Interviewer: The target is the cell division protein BolA, with this sequence: MTQILKGPVATEIETRLQNALTPQQLAVTDDSEKHRGHAGHDGSGESHFTVDIVSDHFTGQSRVARQRMVNAALADLLRDKVHALAIKARAPGEA

The starting minibinder is: SREERIKRIFKEYEDEIAKIMKRKGYRLKRDPSAEEIEPMLEEASKGRVAAFTPDGVAIVLDEEEVLPLLKEIKKKLSQ

Co-folded model of the target and the binder:
């Protein structure tokens, strides 16, 4: 259970990607502190993320296709809650 | 060809776009293909920047500096 070390936005990103892409590896990092001046005044801090994901769904897929798959999984969440997202999408065995 | 025109017009803006994105913390992939540029322009119509990096893609929402440049590229391509 990955509860107390992550905020609700990071947890939702994980859940959607797990459900959509069944990844072999998934790391969601909240980068909000690295982007000074972007954290909310309410102290949430969940505005900038890095996603590192390895999934068989990406095997044989172009960079464009992979980006579209991740976007589709996160669509409404990206519109409402996230300011910036860096995505590293790899097939198994890729560096 | 259409692909060559896309790359040539994008190249006119590539250095400025890369500078802006680097200031925001994202390093862009160099010399992208037309297949990589076209989705970037499509996402700009939706109000976001989706730019390829060497190892992935960076998506910036509510972006105000790169979007006008991408829209200029789209305008030139429609001419």
């Amino acid at each position: 259970m990955t509860q107390i070390l992550k905020g609700p936005v990071a947890t939702e990103i994980e859940t959607r990607l797990q459900n959509a892409l069944t990844p072999q590896q998934l790391a969601v990092t909240d980068d909000s502190e690295k982007h000074r001046g972007h954290a909310g005044h309410d102290g949430s801090g969940e505005s900038h993320f890095t996603v590192d994901i390895v999934s068989d769904h990406f095997t044989g897929q172009s960079r464009v296709a992979r980006q579209r798959m991740v976007n589709a999984a996160l669509a409404d969440l990206l519109r409402d809650k996230v300011h910036a997202l860096a995505i590293k999408a790899r097939a198994p065995g890729e560096a | 060809s259409r692909e060559e025109r896309i790359k040539r017009i994008f190249k006119e803006y590539e250095d400025e776009i890369a500078k802006i994105m680097k200031r925001k913390g994202y390093r862009l992939k160099r010399d992208p293909s037309a297949e990589e540029i076209e989705p970037m322009l499509e996402e700009a119509s939706k109000g976001r920047v989706a730019a390829f990096t060497p190892d992935g893609v960076a998506i910036v929402l509510d972006e105000e500096e790169v979007l006008p440049l991408l829209k200029e590229i789209k305008k030139k391509l429609s001419q």

Designer: The structures and the effect of every mutation are inferred from computer predictions, not from measurements.

Interviewer: The first round makes Glu36Arg and Phe52Tyr in the binder. Glu36, in helix 2, forms a salt bridge with target Arg63, and Phe52, in strand 1, rests against target Arg63 and Val64. True or false: this variant would outperform the start, our template.

Designer: False, it is predicted to underperform badly, and no reliable pose emerges. Arg36 may repel target Arg63, and the tyrosine hydroxyl may be costly to bury, but the two effects cannot be separated.

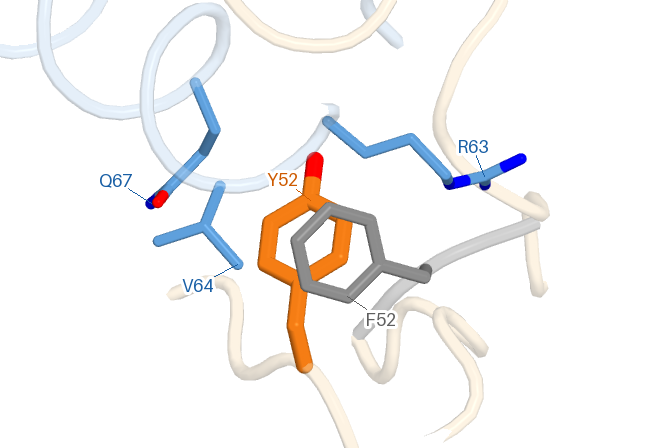
Phe52Tyr is laid onto the template's pose near target Arg63, Val64 and Gln67, with the old side chain gray, the new one orange and target residues blue. Here and below, any dashes link polar atoms that lie close in one sampled model; only those that persist from model to model count as bonds in the text.

Interviewer: Binder Gly56, in strand 2, hydrogen-bonds through its backbone to target Arg63. Gly56Trp would impair recognition. True?

Designer: True, predicted recognition is impaired. The binder's placement becomes uncertain. This spot may need glycine's small size or its freedom to adopt unusual backbone angles.

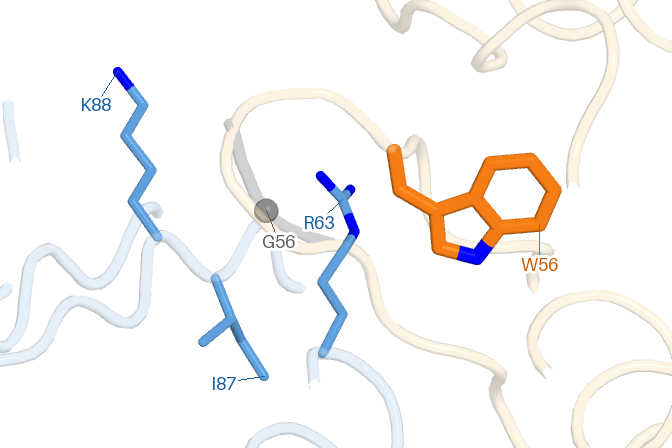
Gly56Trp is laid onto the template's pose beside target Arg63, Ile87 and Lys88.

Interviewer: Binder Glu42, in helix 2, makes a salt bridge with target Arg68. Following Glu42Asp, how does the binder compare with the template?

Designer: It is expected to bind comparably, and the template stays. The shorter aspartate has no lasting target contact, so keeping a negative charge nearby may be enough.

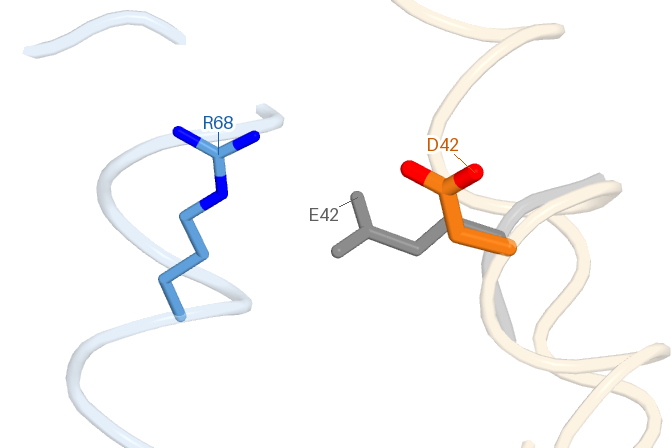
Glu42Asp is shown with target Arg68.

Interviewer: Binder Glu36 pairs with target Arg63, while Val60, in strand 2, grazes target His83 and Ala84. Characterise the effect of Glu36Tyr with Val60Tyr.

Designer: Very unfavourable: modelled binding suffers greatly, with no dependable pose. The lost charge pair, crowding by a ring at position 60, or both could be responsible.

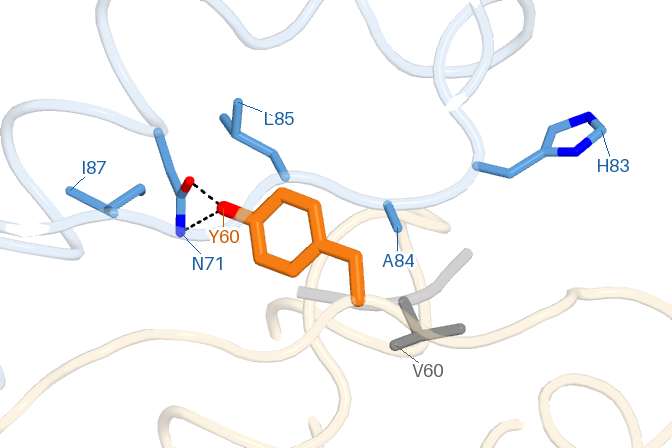
Val60Tyr is shown among target Asn71, His83, Ala84, Leu85 and Ile87.

Interviewer: In the loop between the binder's strands, Pro54 brushes target Arg63, and Asp55 lies against target Lys88 in a salt bridge. What happens with Pro54Ser and Asp55Ala?

Designer: Binding is predicted to deteriorate, and the complex has no clear arrangement. Alanine cannot pair with lysine, and serine may loosen a turn that proline holds rigid.

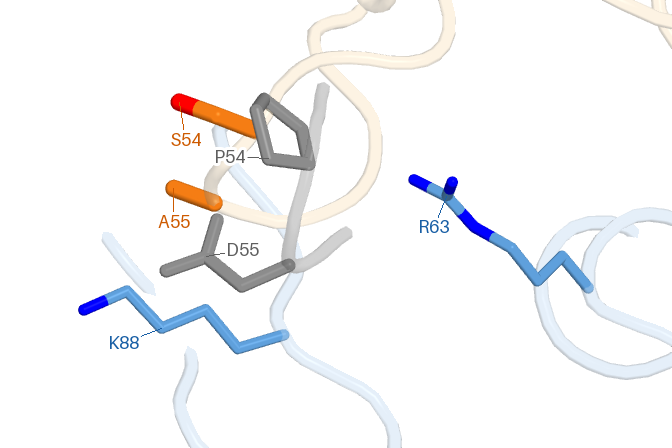
Asp55Ala and Pro54Ser appear with target Arg63 and Lys88.

Interviewer: Binder Pro39, in helix 2, sits against target Val64, while the loop residue Arg48 has no regular partner. Do Pro39Leu and Arg48Ile give BolA a stronger binder than the template?

Designer: Yes, a far stronger one in the prediction, and it becomes the template. Leu39 reaches target Val64, Gln67 and Arg68, and binder Glu35 and Glu36 also settle against that valine. Ile48 makes no consistent contact. Better nonpolar packing by leucine against the target helix is the likelier cause, although the mutations come together.

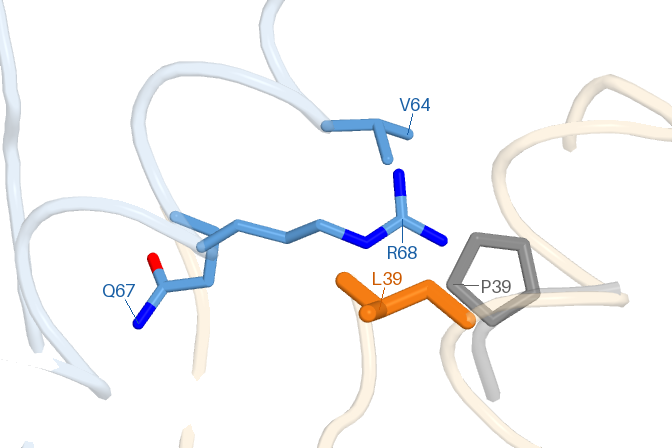
Pro39Leu is shown with target Val64, Gln67 and Arg68.

Interviewer: Binder Leu39 now covers those three target residues, and Phe52 lies against target Arg63 and Val64. True or false: Leu39Arg with Phe52Thr would outperform the template.

Designer: False, it is computed to fall far short, without a trustworthy pose. Arginine brings positive charge near target Arg68, and threonine offers much less surface than phenylalanine. Either could undo the packing around target Val64.

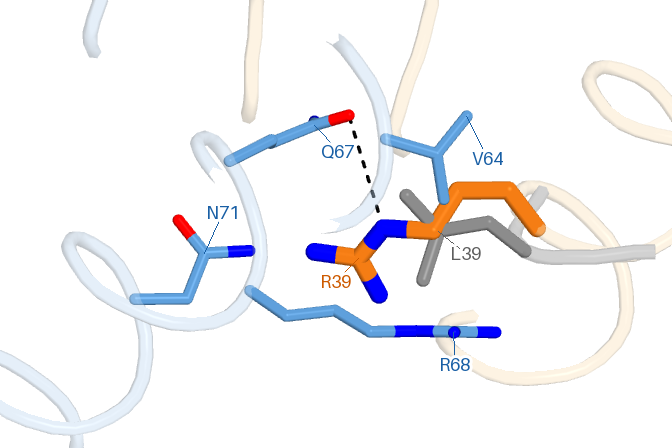
Leu39Arg appears beside target Val64, Gln67, Arg68 and Asn71.

Interviewer: Binder Pro54 still skims target Arg63, and Asp55 pairs with target Lys88. Pro54Gly with Asp55Lys would impair recognition. True?

Designer: True, and severely, according to the prediction. Gly54 holds no contact, Lys55 only grazes target Lys88, and binder Tyr26 leaves target Ala84. Like charges replacing a salt bridge plausibly hurt, and so might a floppier turn.

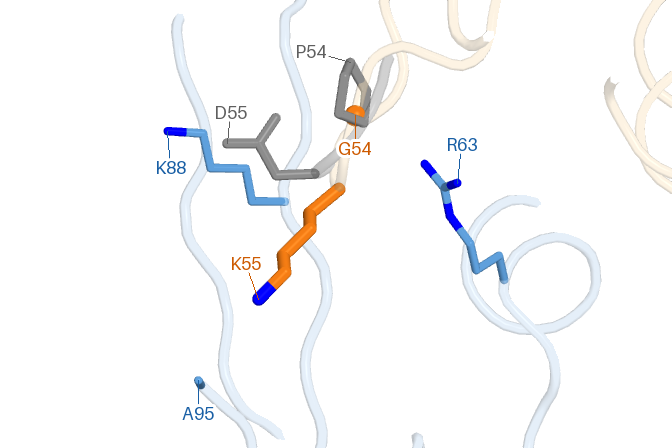
Asp55Lys and Pro54Gly are shown with target Arg63, Lys88 and Ala95.

Interviewer: Binder Asp15, in helix 1, has no stable target contact, whereas Phe52 leans on target Arg63 and Val64. Following Asp15Lys and Phe52Leu, how does the binder compare?

Designer: It is expected to bind far worse than the template. Lys15 finds no partner either, and Leu52 just brushes target Arg63. Binder Tyr26 loses target Ala84, Leu39 loses target Arg68, and Asp55 loses its salt bridge to target Lys88. This suggests the aromatic ring supports the wider interface, though the charge reversal at 15 may contribute.

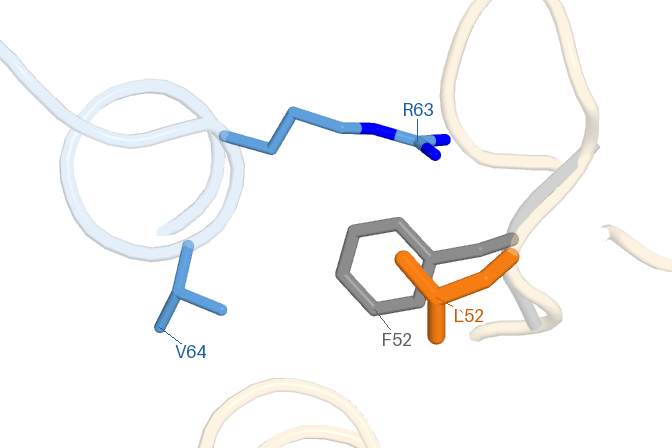
Phe52Leu is shown beside target Arg63 and Val64.

Interviewer: Binder Ile48 has no settled contact, and Asp55 forms its salt bridge with target Lys88. Characterise the effect of Ile48Glu with Asp55Trp.

Designer: Strongly unfavourable: predicted binding suffers, and no convincing pose remains. Every variant so far lacking Asp55 fares worse, hinting that its charge matters, but each carries a second mutation.

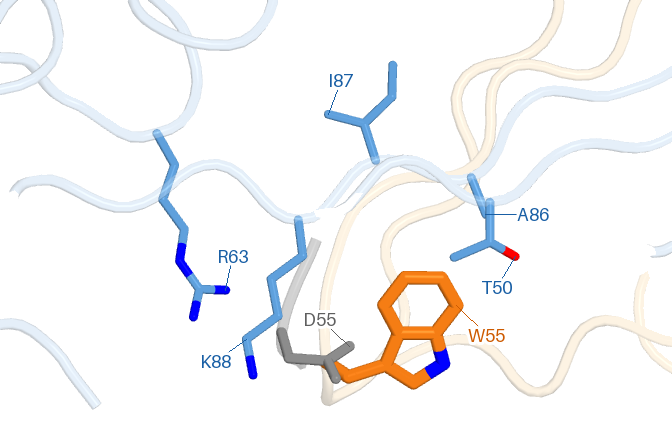
Asp55Trp appears among target Thr50, Arg63, Ala86, Ile87 and Lys88.

Interviewer: Binder Ala58, in strand 2, lightly touches target Leu85 and Ala86. What happens when the binder carries Ala58Gly?

Designer: Binding is predicted to improve, and this becomes the template. The pose shifts, and Gly58 forms a backbone hydrogen bond with the backbone of target Ile87. Binder Ile48, Phe52 and Val57 gain packing against target Leu78, Gln67 and Ala86, respectively. In exchange, binder Tyr26, Leu39 and Thr53 give up contacts with target Ala84, Arg68 and Arg63. Removing the methyl group probably lets the two strands pair in a more comfortable alignment.

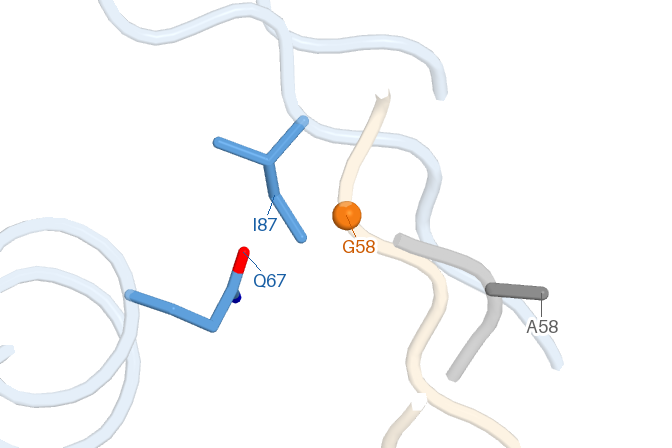
Ala58Gly is shown near target Gln67 and Ile87, with the old binder laid onto the new pose.

Interviewer: Binder Gly58 has that bond to target Ile87, and neighbouring Ile59 skims target Leu85. Do Gly58Ala and Ile59Met give BolA a stronger partner?

Designer: No, a weaker one, as modelled. The pose shifts again. Ala58 only grazes target Leu85 and Ala86, while Met59 bonds backbone to backbone with that leucine. Binder Leu39, Glu43 and Asp55 pick up target Arg68, Asn71 and Lys88, respectively, but the packing gained last round disappears. The restored methyl is the likely culprit, though methionine may share the blame.

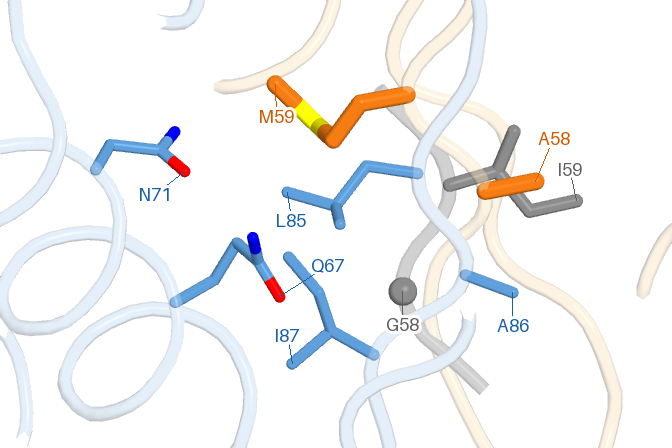
Ile59Met and Gly58Ala appear with target Gln67, Asn71, Leu85, Ala86 and Ile87.

Interviewer: Binder Glu42 retains its salt bridge with target Arg68. True or false: Glu42Gln would outperform the template.

Designer: False, it is predicted to do far worse. Gln42 still hydrogen-bonds to target Arg68, but the pose moves. Binder Tyr26 gains target Leu85 and Ala86, and Thr53 regains target Arg63, while Ile48, Phe52 and Val57 lose the packing that came with Gly58. Since aspartate is tolerated, albeit on an earlier template, negative charge seems to be what counts here.

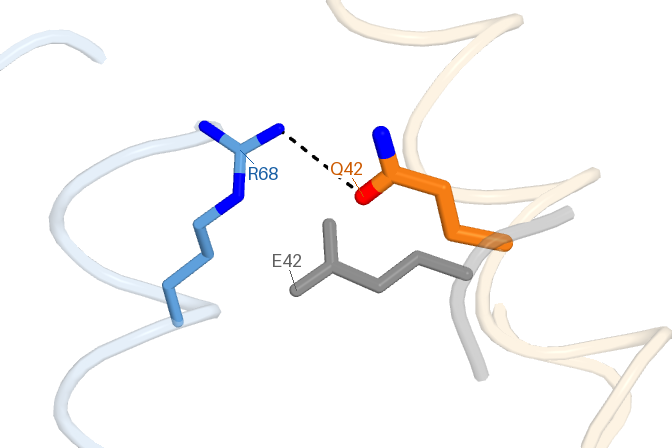
Glu42Gln is shown with target Arg68.

Interviewer: Binder Ile48 rests on target Leu78. Asp62, in the loop after strand 2, lies against target His83 and hydrogen-bonds to it, including backbone to backbone. Ile48Arg with Asp62Lys would impair recognition. True?

Designer: Not true; predicted recognition improves, and both mutations enter the template. Arg48 keeps the packing against target Leu78. Lys62 keeps the backbone bond to target His83, lies along target Arg79 and His83, and hydrogen-bonds to the backbone of target Leu78 and Arg79. Its long, positive side chain may suit the exposed carbonyls near the end of that helix, though neither mutation appears alone.

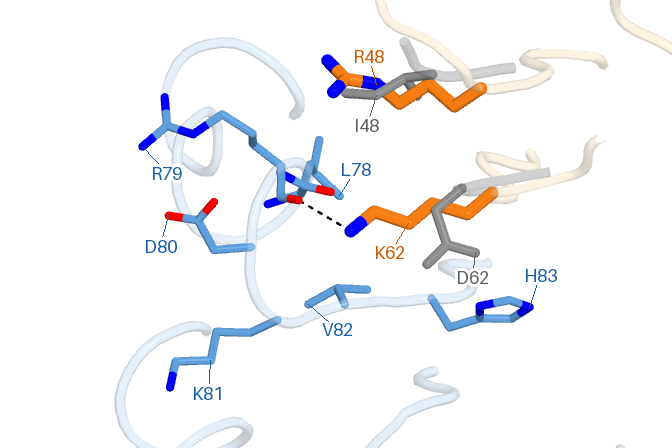
Asp62Lys and Ile48Arg are shown with target Leu78 through His83.

Interviewer: Binder Gly58 bonds to the backbone of target Ile87, and Ile59 now sits against target Ala86. Following Gly58Phe and Ile59Leu, how does the binder compare?

Designer: It is expected to bind worse than the template. Yet Phe58 keeps the backbone bond and adds packing against target Gln67 and Ile87, Leu59 still meets target Ala86, and binder Glu43 gains a hydrogen bond to target Asn71. The contacts do not explain the decline.

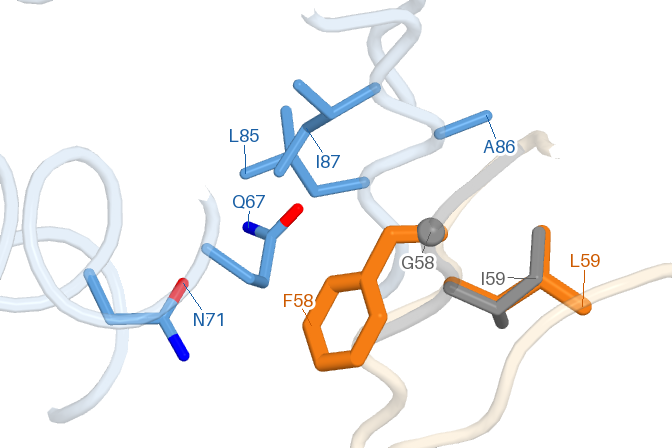
Gly58Phe and Ile59Leu appear with target Gln67, Asn71, Leu85, Ala86 and Ile87.

Interviewer: In this template, binder Glu36 lies against target Val64. Characterise the effect of Glu36Asp.

Designer: Neutral: computed binding is essentially unaltered, so Glu36 stays. Asp36 trades that packing for a salt bridge with target Arg63, apparently an even exchange.

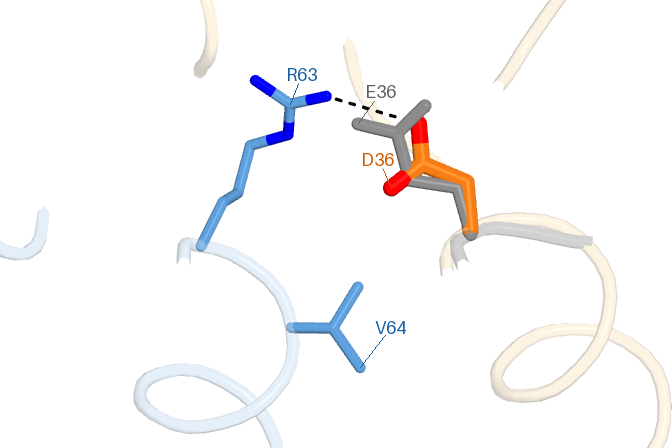
Glu36Asp is shown beside target Arg63 and Val64.

Interviewer: Binder Val60 now pairs its backbone with that of target Leu85. What happens with Val60Thr?

Designer: Predicted binding stays about level, and the template keeps valine. Thr60 preserves the pairing, hydrogen-bonds to target Gln67 and Asn71, and nestles against target Asn71 and Leu78. The backbone of binder Ile59 also bonds to target Gln67. The new bonds may only repay the cost of stripping water from these polar groups.

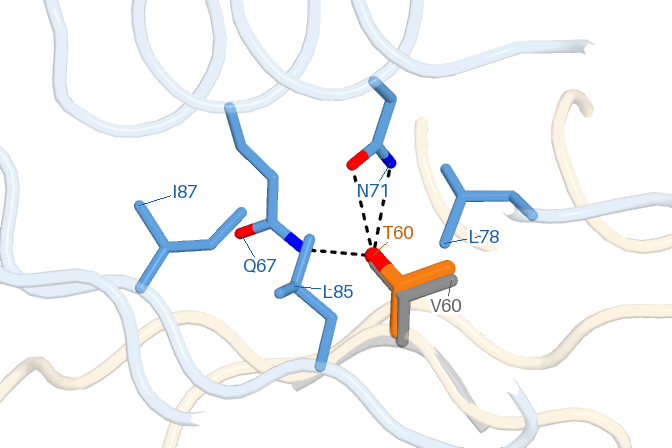
Val60Thr appears among target Gln67, Asn71, Leu78, Leu85 and Ile87.

Interviewer: Binder Leu61, in strand 2, covers target His83 and Ala84. Does Leu61Ile give BolA a stronger partner?

Designer: No, an equivalent one by prediction, so it is not carried forward. Ile61 covers the same residues, as seems reasonable for a nonpolar side chain of equal size.

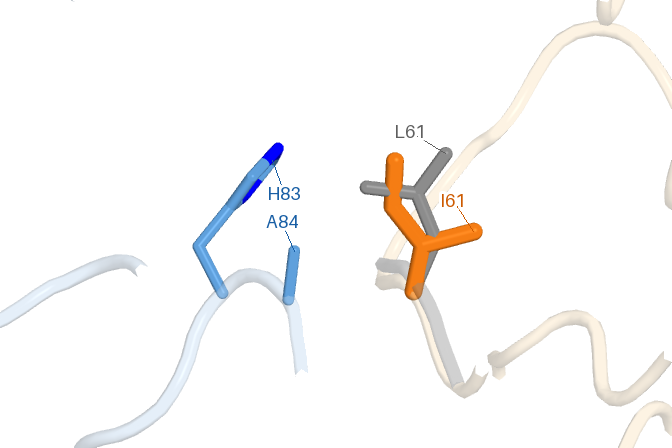
Leu61Ile is shown with target His83 and Ala84.

Interviewer: On that same binder strand, Val57 touches target Ala86, and Leu61 touches target His83 and Ala84. True or false: Val57Phe with Leu61Val would outperform the template.

Designer: False, the two are predicted to tie, and the template stands. Phe57 spreads across target Ala86, Ile87 and Lys88, while Val61 retains only target Ala84. A gain may offset a loss, or neither may matter much.

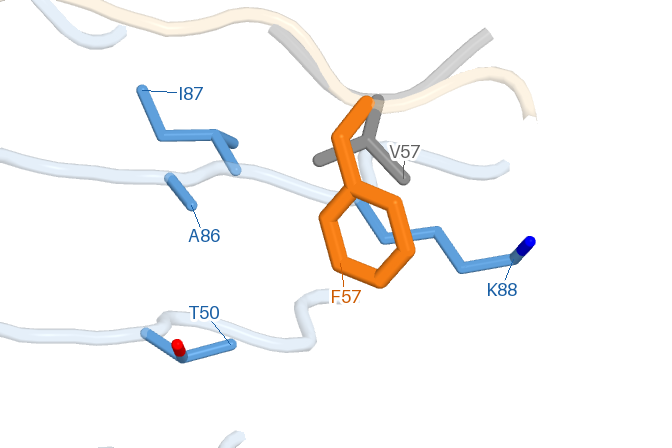
Val57Phe appears beside target Thr50, Ala86, Ile87 and Lys88.

Interviewer: Which design ranks best overall?

Designer: The one carrying Pro39Leu, Ala58Gly and Asp62Lys, with position 48 back at its starting arginine. It ranks far above the start, and its interface is confidently predicted. Its sequence is: SREERIKRIFKEYEDEIAKIMKRKGYRLKRDPSAEEIELMLEEASKGRVAAFTPDGVGIVLKEEEVLPLLKEIKKKLSQ

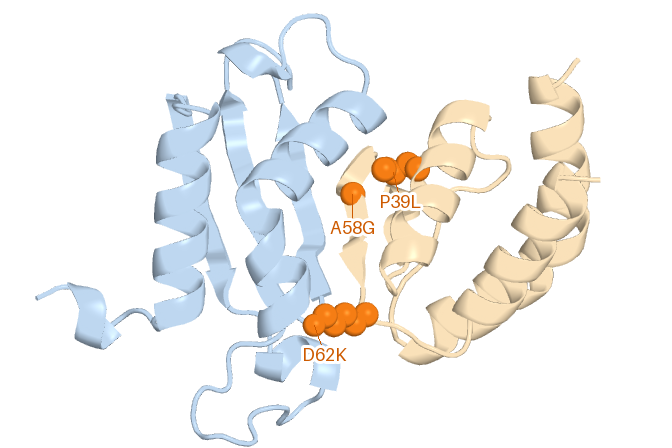
The whole final complex shows the target in pale blue and the binder in pale orange, with side chains that differ from the start as orange spheres.

Interviewer: What does BolA want from a binder?

Designer: Against the target helix bearing Arg63, Val64, Gln67 and Arg68, the predictions favor nonpolar packing flanked by acids. In the binder, that means leucine at 39, phenylalanine at 52, and negative charge at 42 and probably 36, where glutamate and aspartate rank alike.

They also favor a binder strand whose backbone pairs with target His83, Leu85 and Ile87. Glycine does best at binder positions 56 and 58, and lysine at 62, accompanied by arginine at 48, reaches the target's backbone at Leu78 and Arg79. Binder positions 57, 60 and 61 are more forgiving: the nonpolar swaps at 57 and 61 tie, as does threonine at 60.

The predictions argue against neutralising binder Glu42, putting bulk at 56 or adding a side chain at 58. With less certainty, because the mutations come in pairs, they also discourage arginine at 36 or 39, tyrosine at 36 or 60, and replacing Phe52 or the Pro54 and Asp55 turn.